Researcher: The target is a bacterial type II toxin-antitoxin system RelE/ParE family toxin: MKILYSRHFIADLDGIADYIRLDNPPRAISFVEELRMVCREIIAVHPRIGRRRPELGADRRSFQTHGRVIYYNYDPKTEVLHFERILGRQNPTLE

The starting nanobody, numbered sequentially along its chain, is: EVQLVESGGGLVQAGGSLRLSCVASGITIRDHAMAWYRQPPGNERDWVATISVEDTFYADSVKGRFTVSRDNAKNTLYLQMNSLEPEDTATYYCWDFDYAIWGQGTLVTVSS

Predicted starting complex, target first:
């Protein structure tokens, strides 16, 4: 299994850490570590765990964890797992 | 106020069966990925089974003996454990991936 993290995914994680660090610096570290463990130990072990998202791309999936949504691509033929974004659940009234 | 409460543990003879329940309150679990973990005495917490929107997954040590399921009307996750062995002795924990919370655990003891 080859695991790839997009630059956007890394930036998303940094943004999560920055937000939490404002009020709780130790939790910023542990929370991001928990998200990385979900990527390696949950999604990478069972890549089909995420909901199929064909409207976002042929092999796209999403997985809700820790109040966020991890978007990833898994190609079962090549066994490449590519983490693309991790976003908060959308607020319908966001401007 | 969000909480997971496990029940159904107890003492059982090898070869027996138990059904564990995990009742969620303060949330609806219908679309959540959820899991069972267990912690044998003096050991680390080990993954047992996961139920997602798309599928179910099992550790090799329990595959064919344990079944994870969900009753949306009761907002409850279940673990059916059959053909129990002494090495299944552990405290069993329920986990919700979306809220990132654990239950308090329920003890299962399997005697020979």
């Amino acid at each position: 299994m080859k695991i790839l993290y997009s630059r956007h995914f890394i930036a998303d994680l940094d943004g999560i850490a920055d937000y939490i660090r404002l009020d709780n610096p130790p939790r910023a570290i542990s929370f991001v570590e928990e998200l990385r463990m979900v990527c390696r130990e949950i999604i990478a072990v069972h890549p089909r765990i995420g909901r199929r998202r064909p409207e976002l791309g042929a092999d796209r999936r999403s997985f809700q964890t820790h109040g966020r949504v991890i978007y990833y691509n898994y190609d079962p033929k090549t066994e490449v797992l590519h983490f693309e974004r991790i976003l908060g659940r959308q607020n319908p009234t966001l401007e | 106020e969000v909480q997971l409460v496990e029940s159904g543990g107890g003492l059982v003879q090898a070869g027996g069966s138990l059904r564990l329940s995990c009742v969620a309150s303060g949330i609806t679990i219908r679309d959540h990925a959820m899991a069972w973990y267990r912690q044998p005495p003096g050991n680390e917490r080990d993954w047992v089974a996961t139920i997602s929107v798309e599928d179910t997954f099992y550790a090799d040590s329990v595959k064919g003996r344990f079944t994870v399921s969900r009753d949306n009307a009761k907002n409850t996750l279940y673990l059916q454990m059959n053909s129990l062995e002494p090495e299944d002795t552990a405290t069993y924990y329920c986990w919700d991936f979306d809220y990132a919370i654990w239950g308090q655990g329920t003890l299962v003891t399997v005697s020979s």

Modeller: Every structure and outcome here is a computed prediction, with nothing measured in a lab.

Researcher: What does D98E do in the binder's CDR3?

Modeller: The predicted effect is strongly negative. D98 lies against the target's Q64, forms a salt bridge with R89, and makes backbone hydrogen bonds with H66 and G67. With glutamate, the binder cannot be placed reliably. The charge is the same, so the extra length is the likely problem.

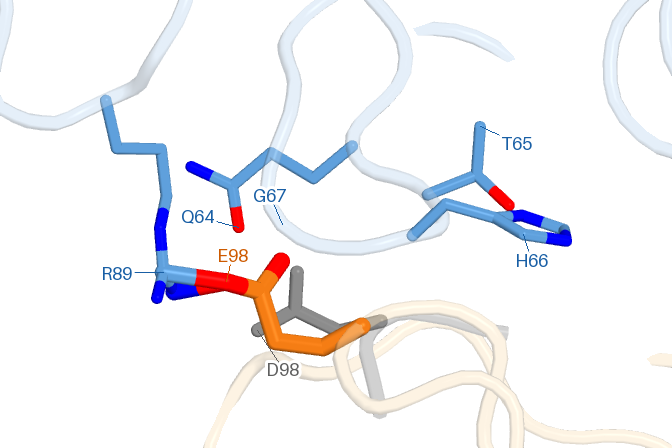
D98E near target Q64, H66, G67 and R89, with the old side chain gray, the new one orange and target residues blue. Only one of the repeated predictions is pictured each time, with dashes for its possible hydrogen bonds; the text follows the consensus of the predictions, so the two can differ.

Researcher: And R30T+D98E?

Modeller: It ranks far lower than the starting design, again with no dependable placement. The binder's R30, in CDR1, has no consistent target contact, and replacing it does not rescue D98E.

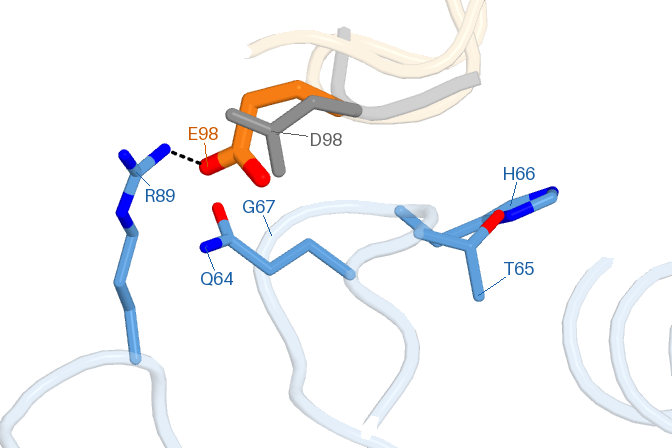
The D98E substitution of this pair, near target Q64, H66, G67 and R89.

Researcher: What about V53Y, in CDR2?

Modeller: Predicted binding is greatly improved. Valine only grazes the target's R51. Tyrosine rests against G50, R51 and F63 and hydrogen-bonds to the backbone of Q64, although the binder's E54 loses its packing against R51. A long ring with a polar tip seems to reach surface that valine leaves uncovered. This becomes the working design.

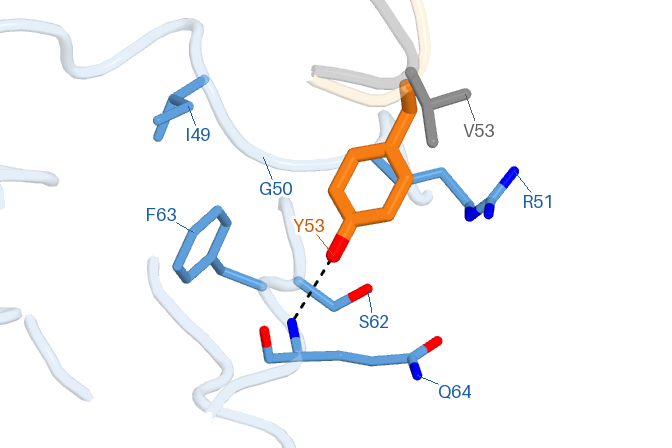
V53Y beside target G50, R51, F63 and Q64.

Researcher: How does F97I fare in CDR3?

Modeller: It is predicted to be very damaging. F97 sits against the target's hydrophobic I42 and F63, while its backbone hydrogen-bonds to T65 and H66. With isoleucine, no reliable complex emerges. A shorter, branched side chain probably cannot fill the space of the flat ring.

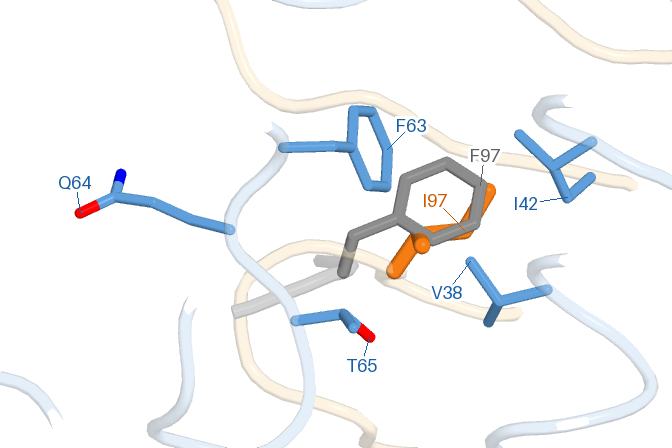
F97I beside target I42, F63 and T65.

Researcher: And F97Y?

Modeller: Predicted affinity is much lower. Tyrosine keeps the contacts with the target's I42, F63 and T65, but the backbone hydrogen bond with H66 disappears. Accommodating a hydroxyl in this hydrophobic spot may shift the loop.

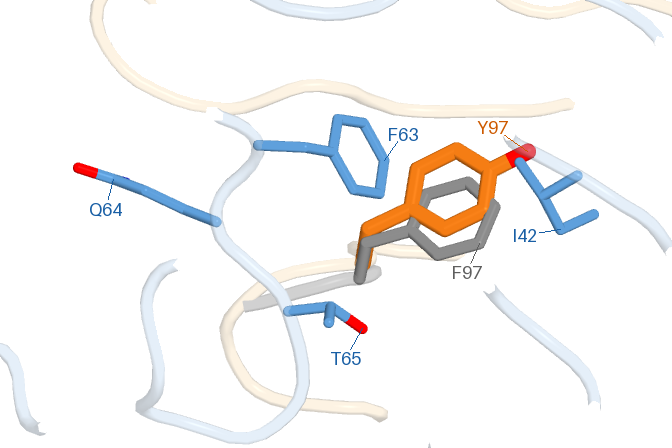
F97Y beside target I42, F63 and T65.

Researcher: What happens with D98Y?

Modeller: It ranks far lower. In the working design, D98 hydrogen-bonds to the target's Q64 and the backbone of G67, and pairs with R89. Tyrosine trades these for packing against G67 and R89, keeping the backbone-to-backbone bonds with H66 and G67. Together with glutamate, this suggests the site dislikes anything larger than aspartate.

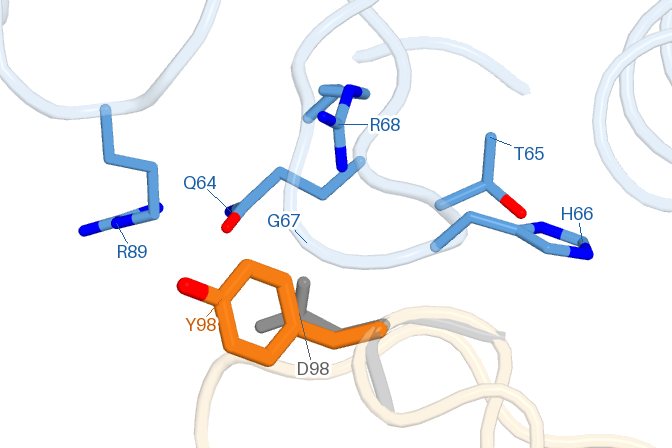
D98Y near target Q64, H66, G67 and R89.

Researcher: What does D31R do in CDR1?

Modeller: The predicted effect is strongly negative. D31 only brushes the target's R51 and Q64. Arginine puts a positive charge close to R51, where repulsion is likely. The binder's D98 also loses its side-chain hydrogen bonds to Q64 and G67.

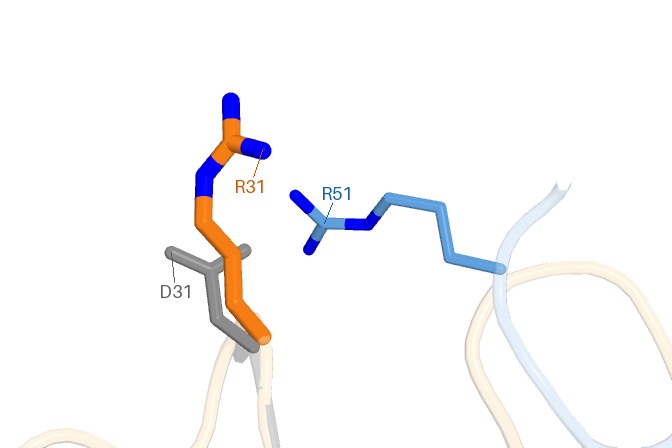
D31R beside target R51.

Researcher: How about F57L, in CDR2?

Modeller: Predicted binding is sharply reduced. F57 lies against H46 and I49 in a target loop, and with leucine the binder's position becomes uncertain. Hydrophobicity alone seems insufficient, and covering both residues may take a broad aromatic face.

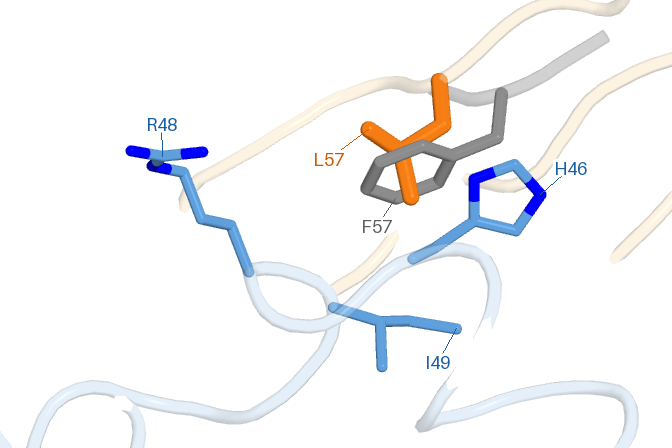
F57L near target H46, R48 and I49.

Researcher: And W95L+F97L, both in CDR3?

Modeller: The pair is predicted to be highly damaging, leaving no trustworthy arrangement. W95 has only a marginal contact with the target's H66, whereas F97 fills the site at I42 and F63. Losing the F97 ring could suffice, given the isoleucine result, but the two effects cannot be separated.

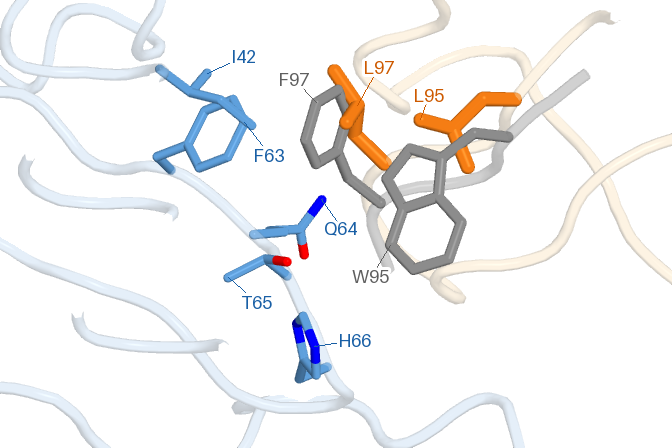
W95L+F97L near target I42, F63, T65 and H66.

Researcher: What about D31I?

Modeller: It ranks far lower, and the binder is not reliably placed. Aspartate's light contacts with the target's R51 and Q64 hardly explain so large a drop. Both isoleucine and arginine remove a negative charge near R51, which may be what matters.

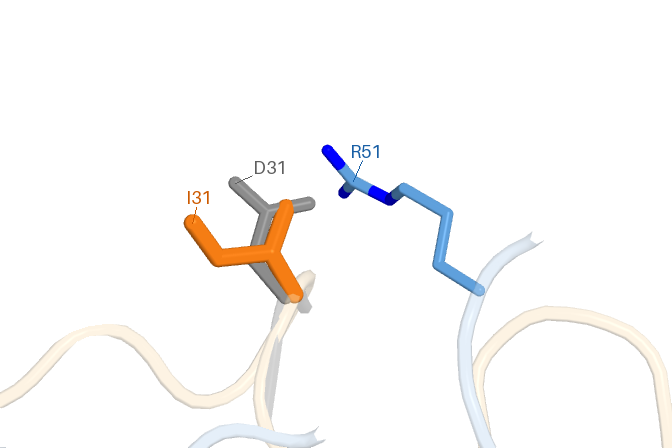
D31I beside target R51.

Researcher: How does Y99W fare in CDR3?

Modeller: Predicted affinity is much lower. Y99 just skims the target's R89. Tryptophan settles against L94 instead, and the binder's D98 loses its hydrogen bond to Q64. The bulkier ring may disturb its neighbour, and the new hydrophobic contact does not appear to compensate.

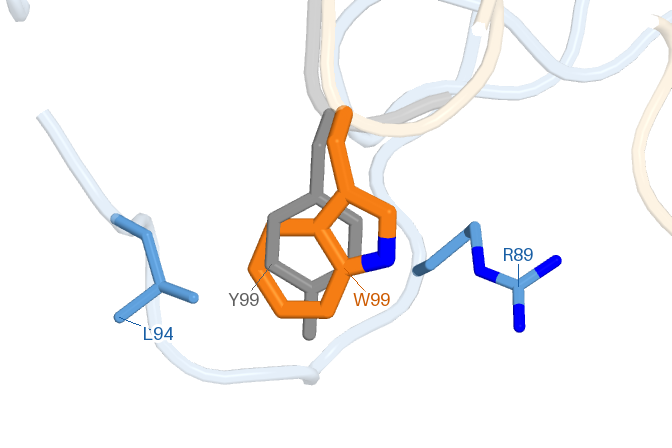
Y99W near target R89 and L94.

Researcher: And Y53N+W95L?

Modeller: The predicted effect is strongly negative, with no dependable binding geometry. Asparagine removes the ring that covers the target's G50, R51 and F63, and leucine replaces the tryptophan near H66. Losing Y53 plausibly hurts, but W95L appears in both poorly ranked pairs and could contribute.

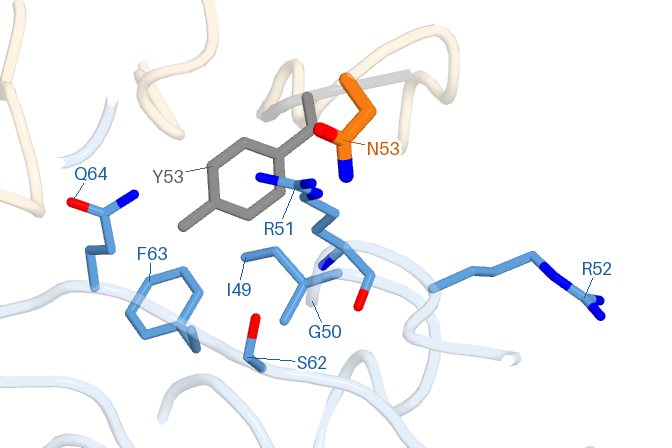
The Y53N substitution of this pair, near target G50, R51, F63 and Q64.

Researcher: What does D98A do?

Modeller: It is predicted to be advantageous. Alanine gives up the salt bridge to the target's R89 and the side-chain hydrogen bonds, but rests against Q64 and keeps the backbone bonds with H66 and G67. Since glutamate and tyrosine both rank far lower, small size seems to matter more than charge, perhaps letting the backbones pair comfortably. The working design now carries V53Y+D98A.

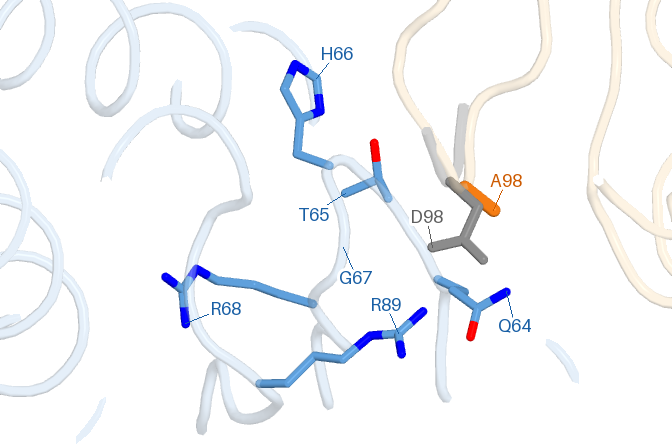
D98A near target Q64, H66, G67 and R89.

Researcher: What about F97Y on this background?

Modeller: Predicted binding is reduced, though less steeply than before. Tyrosine again keeps the target's I42, F63 and T65 but loses the backbone bond with H66. The binder's E54 gains a contact with the target's R52, which does not make up the difference. The same loss on two backgrounds supports a poor fit for the hydroxyl.

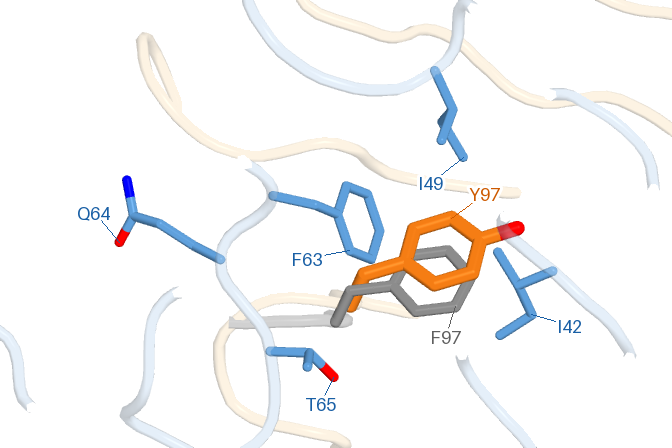
F97Y near target I42, I49, F63 and T65.

Researcher: And D31Y+A100L, in CDR1 and CDR3?

Modeller: That ranks far lower. In the working design, D31 forms a salt bridge with the target's R51, which tyrosine exchanges for packing against R51 and E95. L100 touches H66, as alanine does. The binder's A33 and F57 gain contacts with the target's I49 and R48, respectively, but F97 and A98 lose their backbone bonds to H66 and G67. The binder appears to shift, and either substitution could be responsible.

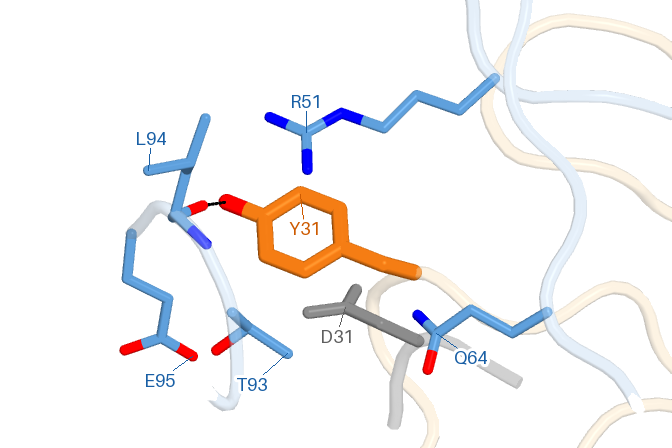
The D31Y substitution of this pair, near target R51, Q64 and E95.

Researcher: How does I27T+Y99D fare?

Modeller: Predicted affinity is higher. Position 27, in CDR1, makes no consistent target contact with either side chain. D99 turns tyrosine's glancing contact with the target's R89 into a salt bridge, restoring the charge pairing given up at position 98. That is the likelier source of the gain, although neither substitution is tested alone. Both join the working design.

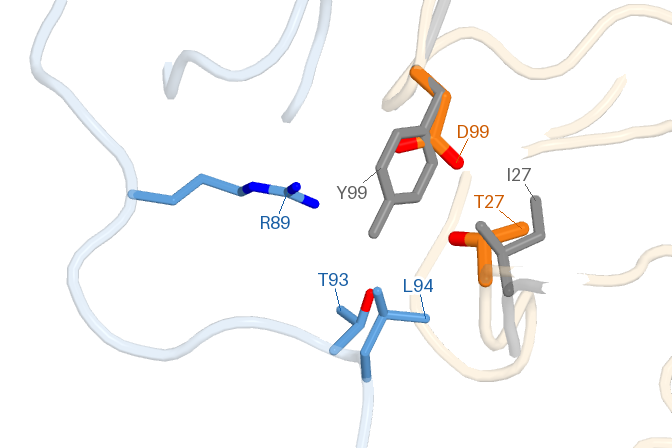
I27T+Y99D, with target R89, T93 and L94 drawn.

Researcher: Which design ranks highest overall?

Modeller: The one carrying I27T+V53Y+D98A+Y99D, which ranks far higher than the start and has a confidently predicted interface.

Its sequence is: EVQLVESGGGLVQAGGSLRLSCVASGTTIRDHAMAWYRQPPGNERDWVATISYEDTFYADSVKGRFTVSRDNAKNTLYLQMNSLEPEDTATYYCWDFADAIWGQGTLVTVSS

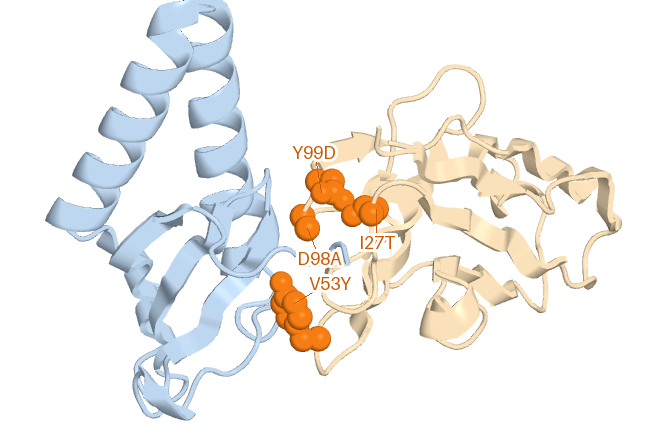
The final complex, with the target pale blue, the binder pale orange and side chains that differ from the start as orange spheres.

Researcher: So what does this target want from a binder?

Modeller: The predictions favor aromatic rings at three binder positions: F97 against the target's I42 and F63, F57 against H46 and I49, and Y53 across G50 and R51, with a hydrogen bond to the backbone of Q64. The binder's A33, W47, T50, S52 and A100 add supporting contacts.

They also favor CDR3 backbone pairing with the target's H66 and G67, with a small residue at binder position 98. Aspartates at 31 and 99 suit the target's R51 and R89, though the evidence for D99 comes from a paired substitution.

The predictions argue against aliphatic replacements for F57 or F97, a hydroxyl at 97, larger side chains at 98, tryptophan at 99, and losing the negative charge at 31. Extra packing elsewhere does not offset lost backbone pairing in any of these trials.